The target is a branched-chain alpha-keto acid dehydrogenase from Sporomusaceae.

Target sequence: MGYLFVYGTLMRGCSNHSILEPYILSLRSAAVQGQIWYLPEGYPMLFAGNSQVYGELVQCCDEQEALSQLDELEEYYGHGHDNNFYERTLALATDLAGLTYNAWVYQCPADKEAVMKAQGILISSGDWRKFSTEFCK

Starting minibinder sequence: QSALERISKLAKDPNFSALDLSEIFRIILESPDVDPKEVAKLMPGSIHDRVAKRLKRAAQENPKLKKYLEAFEELGEFAN

Predicted starting complex, target first:
Amino acid sequence: MGYLFVYGTLMRGCSNHSILEPYILSLRSAAVQGQIWYLPEGYPMLFAGNSQVYGELVQCCDEQEALSQLDELEEYYGHGHDNNFYERTLALATDLAGLTYNAWVYQCPADKEAVMKAQGILISSGDWRKFSTEFCK
Amino acid sequence: QSALERISKLAKDPNFSALDLSEIFRIILESPDVDPKEVAKLMPGSIHDRVAKRLKRAAQENPKLKKYLEAFEELGEFAN
Repeated sequence: MGYLFVYGTLMRGCSNHSILEPYILSLRSAAVQGQIWYLPEGYPMLFAGNSQVYGELVQCCDEQEALSQLDELEEYYGHGHDNNFYERTLALATDLAGLTYNAWVYQCPADKEAVMKAQGILISSGDWRKFSTEFCK
Repeated sequence: QSALERISKLAKDPNFSALDLSEIFRIILESPDVDPKEVAKLMPGSIHDRVAKRLKRAAQENPKLKKYLEAFEELGEFAN
């Protein structure tokens, strides 16, 4: 039994949520520390930072299968792989009740942050749902 | 240096990476007058497939990239 933290197109009502639907045991609002940037591709990427990133904590059945589907979407080929677009790591997610969970998250590979930021736009609110509604229409 | 020259240089880099894909999309979005078919023709086989794969998701999120997805799929012809 495992947790995912999603902050972009995998969230409820977002374009890729259906990928997660078979695996969801529970889903609720949560946040992680960091910042998100809007990429030229049109979707966000999580970076290190001291701000809040708002998203959803997903408790999964069949975690291995869920991660396999998400690894494909996020172009993750294994820890530290040179061809990774996203890296998959554990982050501390905090729900609305203030409880914390170690959750899988897809984020910028640590050695690539400066280069990827040069190509993107900071989402200063940390809120992809709000940004995508206002910017990406 | 023209958008097509910049893209060609990236596509010919023997160390072509995920960063090169995002940079290609940034150049494309900066250069609205570039013909999508000319960009698709620049890509060597395996690079073409990598760009097309990323475009399938990206065009879903950024409508400005839909004409590029169409151009890459048209050149690939057997994408299905």

Every structure and binding outcome here is a computed prediction, and none has been measured.

## Step 1: A18L and L21Y

We take the starting design as our reference and make two substitutions in its second helix, A18L and L21Y. A18 rests against the target's F85, while L21 only grazes the target's E41.

The variant's predicted grip on the target is far looser than before. L18 meets the target's N83 instead of F85, Y21 still only grazes E41, and the binder's L29 loses the target's P40. The larger side chains may shift the helix, though we cannot divide the blame between them. We keep the reference.

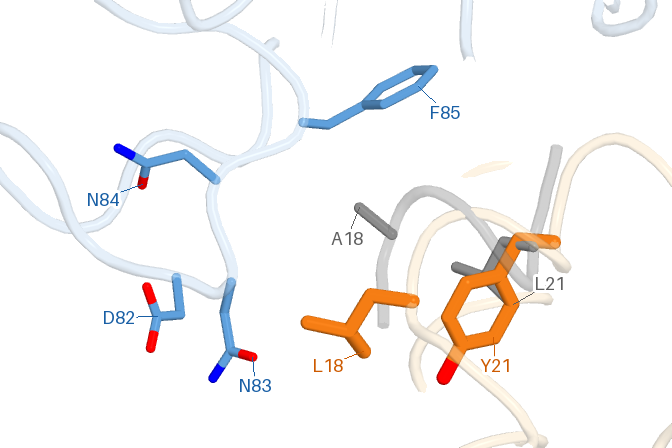
A18L and L21Y near the target's N83, N84 and F85, with old side chains in gray, new ones in orange and target residues in blue. The close-ups each come from a single predicted structure, whose polar contacts are dashed; the discussion ignores those that don't recur across predictions.

## Step 2: R57F

Next is R57F, in the fourth helix. This arginine lies against the target's Y43 and L73, hydrogen-bonds to T9 and the backbone of L73, and forms a salt bridge with E74.

With R57F, the computed affinity falls sharply, and the binder has no reliable placement on the target. Phenylalanine offers a nonpolar surface but neither charge nor hydrogen-bond donors, so we infer that this site needs arginine's polar tip. We discard the substitution.

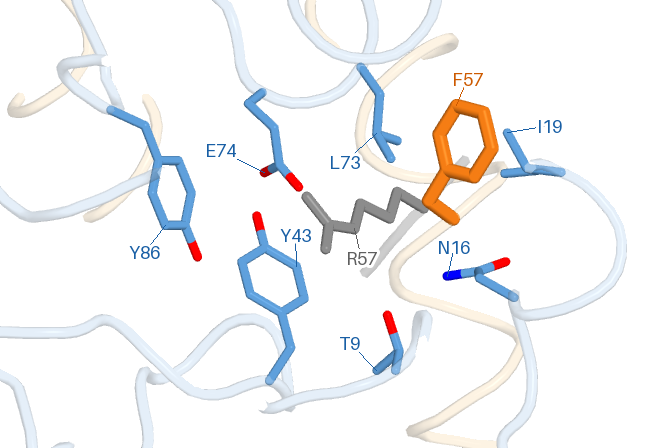
R57F and the target's T9, Y43, L73 and E74.

## Step 3: R57Q and A58G

Now we pair R57Q with A58G. R57 reaches the target's T9, Y43, L73 and E74, and its neighbor A58 sits against the target's E41.

When both enter the reference, predicted binding is greatly weakened. Q57 stays beside the target's Y43 and L73 and hydrogen-bonds through its backbone to N16, but arginine's polar links are gone. G58 hardly reaches the target, and the binder's K53 loses its salt bridge to the target's E72. Lost charge may contribute, as may glycine's tendency to loosen a helix. Neither substitution stays.

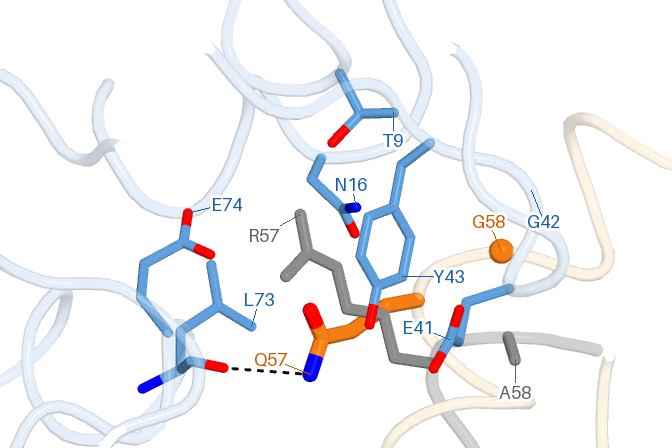
R57Q and A58G with the target's T9, N16, E41, Y43, L73 and E74.

## Step 4: Q60L and N62Y

Here we try Q60L and N62Y. Q60 brushes the target's N16, and N62, in the loop after the fourth helix, hydrogen-bonds to the backbone of the target's P40.

Under this pair, modelled affinity goes down steeply, and no dependable complex emerges. A bulky tyrosine may be unable to reproduce asparagine's short link to the backbone, but leucine could also be responsible. The reference stands.

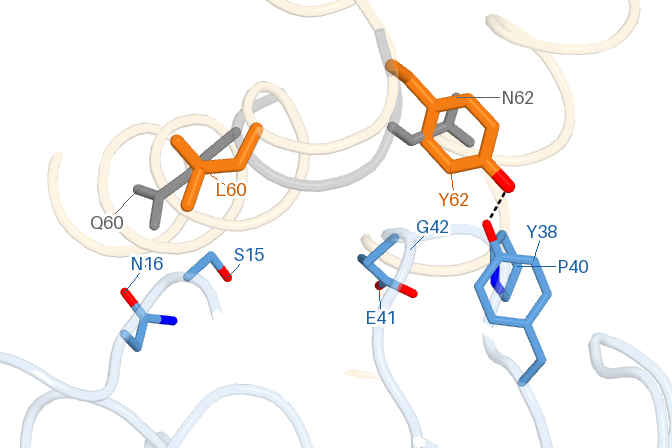
N62Y and Q60L beside the target's N16, P40, E41 and G42.

## Step 5: F25L and A79L

This step combines F25L and A79L. F25, in the second helix, leans on the target's E41, while A79, at the far end of the fifth, has no lasting contact with the target.

The binder with both is expected to bind more avidly than the reference. L25 still leans on the target's E41, and L79 stays off the interface, so the contacts don't explain the gain. Leucine favors helices, which might help at either position. This variant becomes the reference.

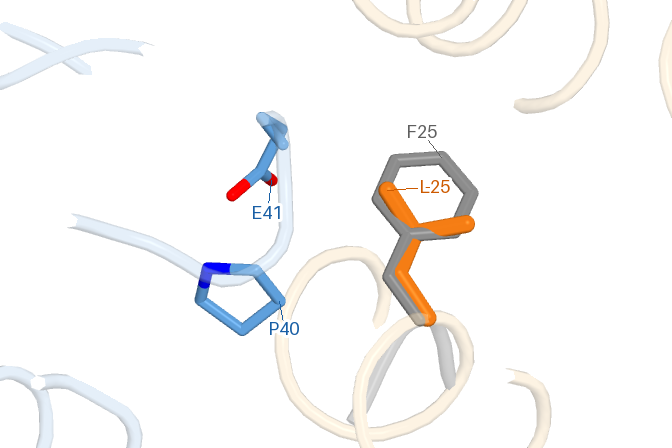
F25L next to the target's P40 and E41.

## Step 6: L65E

We turn to L65E, in the fifth helix. The leucine makes only glancing contact with the target's P40.

The L65E variant's modelled grip is much looser than before. The new glutamate lies close to the target's E134, another negative charge. The binder's E61 and N62 pick up contacts, but its L29 loses the target's P40 and its K53 loses the salt bridge to E72. Repulsion plausibly pushes the binder into a poorer position, so even a marginal residue can matter. We keep the leucine.

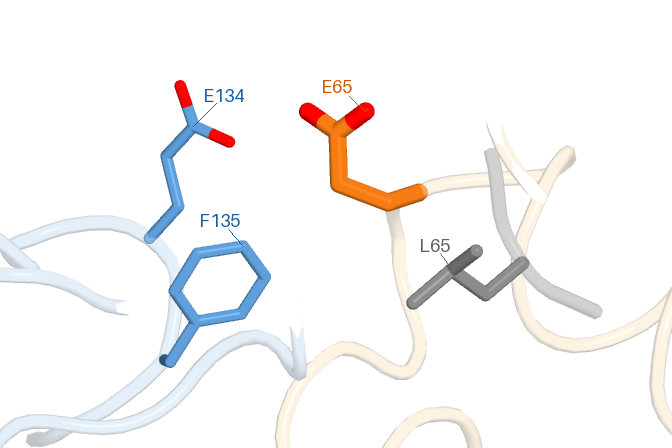
L65E near the target's E134 and F135, with the old binder laid onto the new pose.

## Step 7: E23Y and V34I

Now come E23Y and V34I. E23, in the second helix, hydrogen-bonds through its backbone to the target's Q119. V34 is a loop residue with no regular partner on the target.

With these two, predicted affinity rises. Y23 lays its side chain against the target's Q119, and the binder's R26 gains a hydrogen bond to the backbone of the target's A118. I34 remains out of contact. The added aromatic surface is a plausible cause, although neither substitution is tested alone. Both go into the new reference.

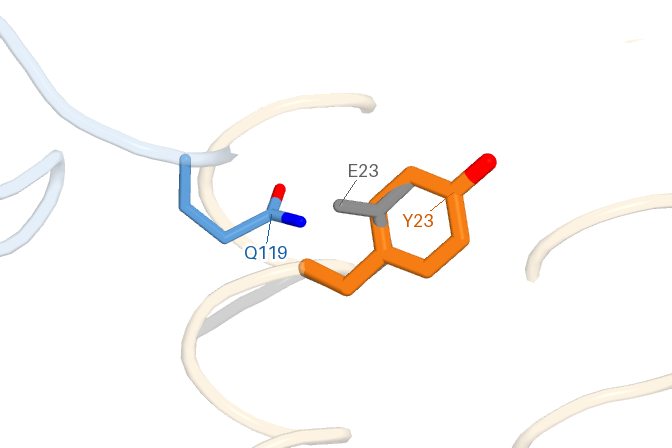
E23Y beside the target's Q119.

## Step 8: R26H and R50A

We replace two arginines, with R26H and R50A. R26 lies along the target's P40 and Q119 and bonds to the backbone of A118, while R50 hydrogen-bonds to the target's N83.

When the pair is introduced, computed binding is weakened. H26 retains only the target's Q119, and A50 has no persistent contact. Shorter side chains probably cannot span these gaps, and losing positive charge may also cost something against an acidic surface. Both arginines stay.

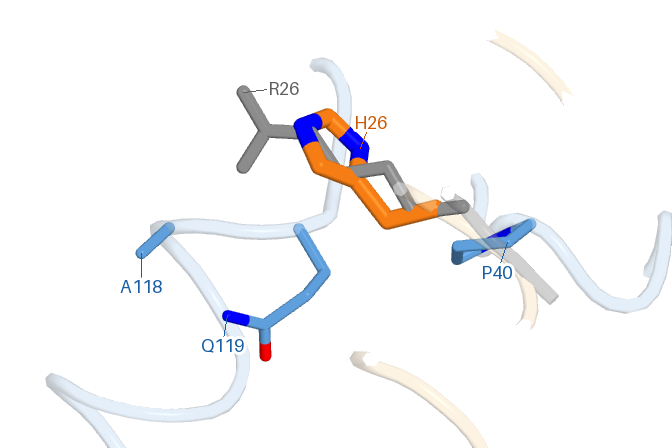
R26H with the target's P40, A118 and Q119.

## Step 9: A18L

We return to A18L, this time by itself. In the current reference, A18 still rests against the target's F85.

Under A18L, predicted affinity goes down. L18 finds no stable partner, and although the binder's S22 gains the target's Q119, its E61 loses Y43 and its N62 loses the bond to P40. Both leucine variants give up the target's F85, suggesting that a small side chain fits best here. We retain alanine.

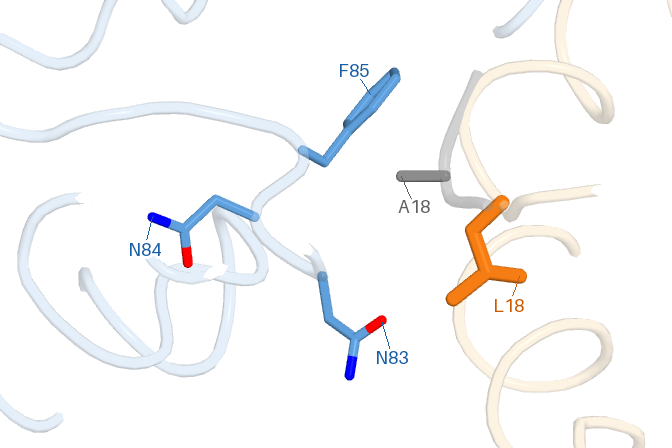
A18L near the target's N83, N84 and F85.

## Step 10: R57I and Q60T

Next we make R57I and Q60T. R57 holds its network around the target's T9, L73 and E74, and Q60 just reaches the target's N16.

This binder should bind far less avidly than the reference, according to the prediction, which yields no trustworthy arrangement of the two proteins. Isoleucine cannot supply arginine's polar bonds, and both new residues branch near the backbone, which helices tend to dislike. Either effect could contribute, and we drop the pair.

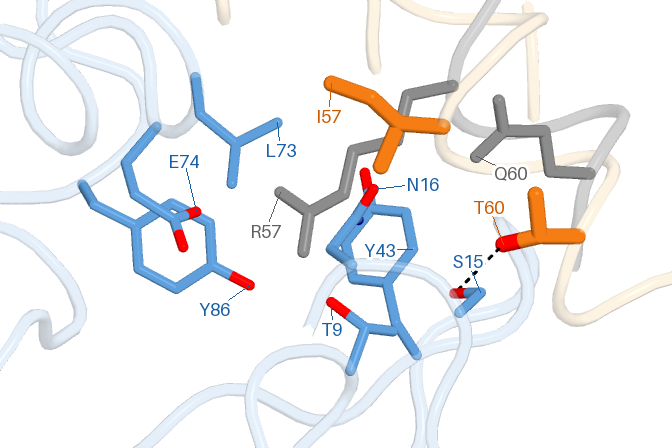
R57I and Q60T with the target's T9, N16, Y43, L73 and E74.

## Step 11: R26Q and R57Q

Here we introduce R26Q and R57Q. R26 contacts the target's P40, A118 and Q119, while R57 ties the fourth helix to the target's T9, Y43, L73 and E74.

The variant's computed grip is far looser than before, and its position on the target is uncertain. Glutamine can donate hydrogen bonds, but it is shorter than arginine and neutral, so polarity alone is probably insufficient in at least one of these places. The reference is unchanged.

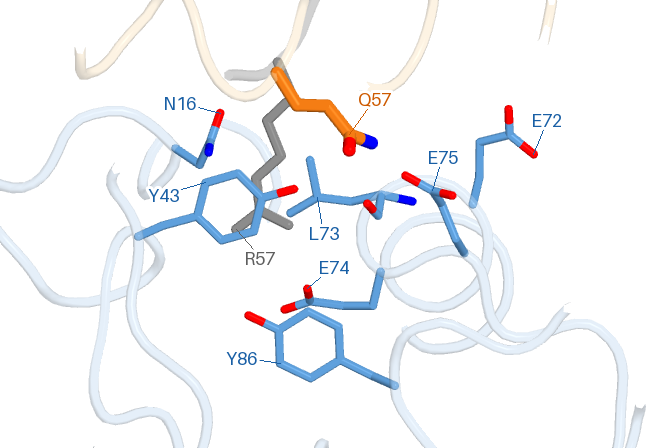
R57Q near the target's Y43, L73 and E74, with the variant laid onto the earlier design's pose.

## Step 12: L19Q

Back in the second helix, we try L19Q. The leucine sits against the target's K112 and M116.

With L19Q, the modelled affinity rises. Q19 keeps both partners, also touches the target's V115, and hydrogen-bonds to the backbone of N84. Glutamine seems to suit this mixed site because its stem can pack while its amide reaches a polar group. We carry it forward as the reference.

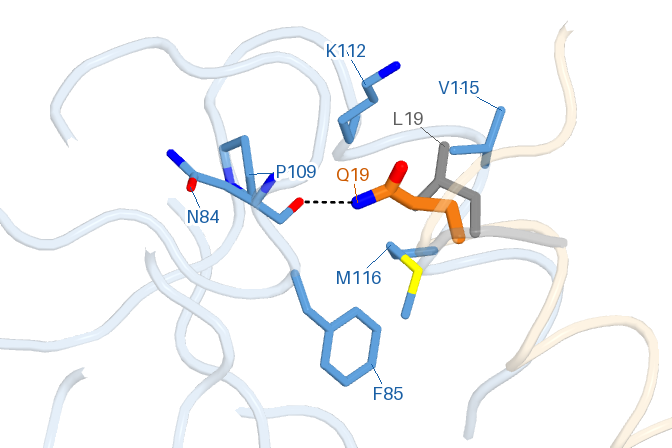
L19Q among the target's N84, K112, V115 and M116.

## Step 13: A40L and K53R

Now we combine A40L and K53R. The binder's A40, in the third helix, makes no consistent contact, while K53, in the fourth, forms a salt bridge with the target's E72.

When these enter the reference, predicted binding is left essentially unchanged. L40 stays clear of the target. R53 gives up the target's E72 but lies against E75 and hydrogen-bonds to Y77, perhaps an even trade. We stay with the reference.

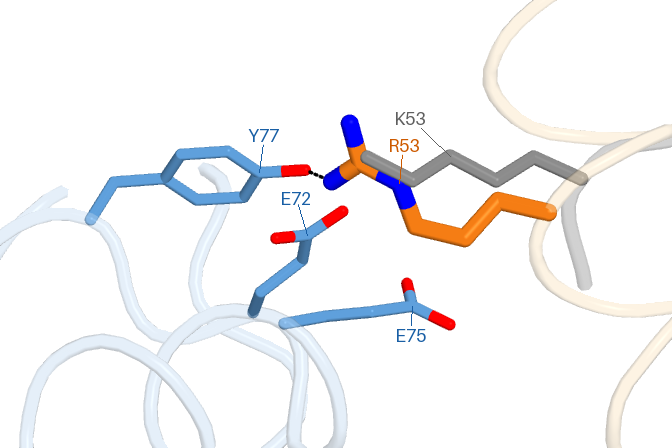
K53R with the target's E72, E75 and Y77.

## Step 14: E61G and N62D

This step makes E61G and N62D. E61 nestles against the target's T9, G42 and Y43 and hydrogen-bonds to S15, while N62 bonds to the backbone of the target's P40.

Under these substitutions, computed affinity goes down substantially. G61 merely skims the target's F135, and D62 has no steady partner. New contacts from the binder's R50 to the target's E75, Y77 and N83 do not compensate. Glycine removes a well-seated side chain, and aspartate lacks asparagine's hydrogen-bond donor, so both may contribute. We keep neither.

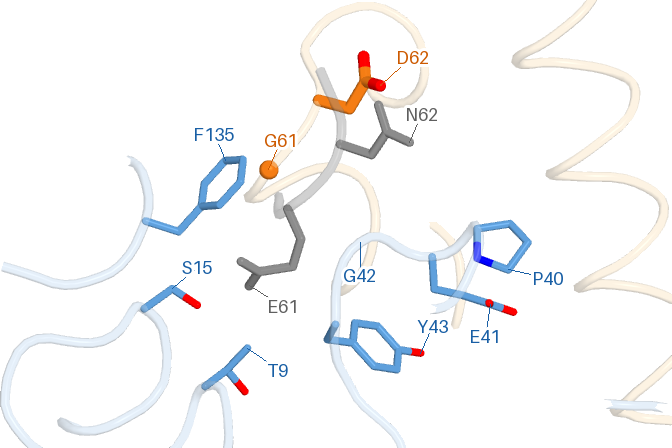
E61G and N62D near the target's T9, S15, P40, G42, Y43 and F135.

## Step 15: Q19N and L65V

We shorten two side chains with Q19N and L65V. Q19 bonds to the backbone of the target's N84 and touches K112, V115 and M116, while L65 grazes the target's P40.

The binder with this pair is predicted to bind less avidly than the reference. N19 keeps the target's K112 and M116 but loses N84 and V115. V65 drops out of contact, and the binder's S22 loses the target's M116. Asparagine has the same amide on a shorter stem, so reach probably matters, though valine may share the cost. We leave both behind.

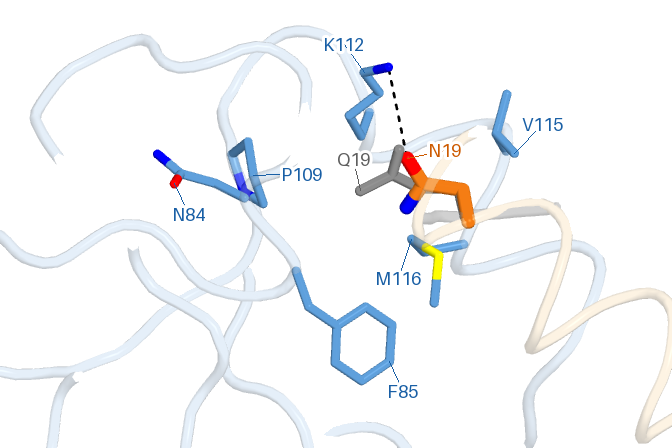
Q19N with the target's N84, K112, V115 and M116.

## Step 16: R57H and E61Y

Here the substitutions are R57H and E61Y. Both old residues meet the target's T9 and Y43, with R57 also engaging L73 and E74, and E61 engaging S15 and G42.

The variant's predicted grip is looser than before. H57 stays against the target's Y43 and L73 and hydrogen-bonds to N16, but loses arginine's salt bridge and hydrogen bonds. Y61 preserves glutamate's partners and adds the target's F135. That broader contact apparently cannot make up for the missing arginine, though we never see tyrosine alone. The reference stands.

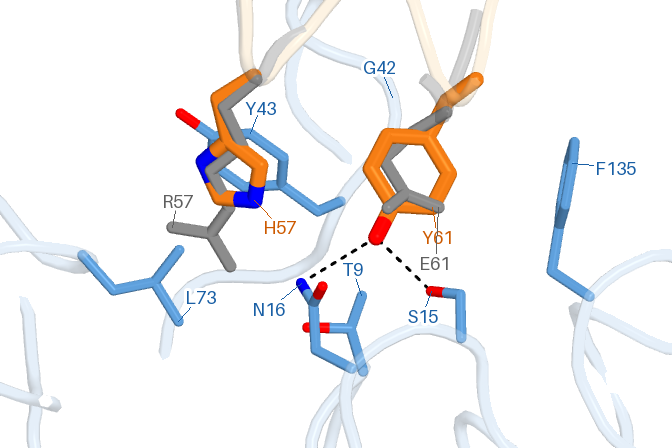
E61Y and R57H with the target's T9, S15, N16, Y43, L73 and F135.

## What this target asks of a binder

The best design is the reference from step 12, carrying L19Q, E23Y, F25L, V34I and A79L. It has a confidently modelled interface and is predicted to bind far better than the start.

Final sequence: QSALERISKLAKDPNFSAQDLSYILRIILESPDIDPKEVAKLMPGSIHDRVAKRLKRAAQENPKLKKYLEAFEELGEFLN

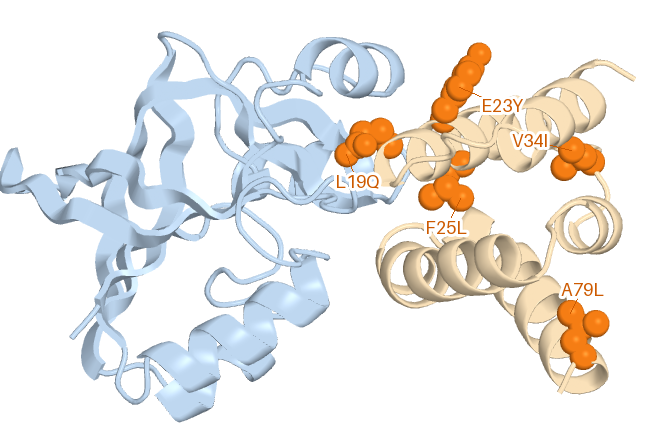
The whole final complex, with the target in pale blue, the binder in pale orange and side chains that differ from the start as orange spheres.

The predictions favor a fourth helix that brings long, positive side chains to the target's glutamates. The binder's R57 is the clearest case: it combines packing, hydrogen bonds and a salt bridge to the target's E74, and every variant replacing it fares worse. The binder's R54 pairs with the target's E41 and E75, though it is never varied, and position 53 appears to accept lysine or arginine. Nearby, the models favor keeping the binder's A58 against the target's E41, its E61 in reach of S15, and its N62 bonded to the P40 backbone.

On the binder's second helix, they favor a small alanine at 18 against the target's F85, a glutamine at 19 long enough to reach the N84 backbone, and an arginine at 26 spanning P40 to A118. Tyrosine at 23 and leucine at 25 belong to improved designs, but each shares the credit with a substitution away from the interface.

The predictions argue against extra bulk at binder position 18, negative charge at 65 beside the target's E134, and shorter or neutral replacements for side chains that make polar links across the interface.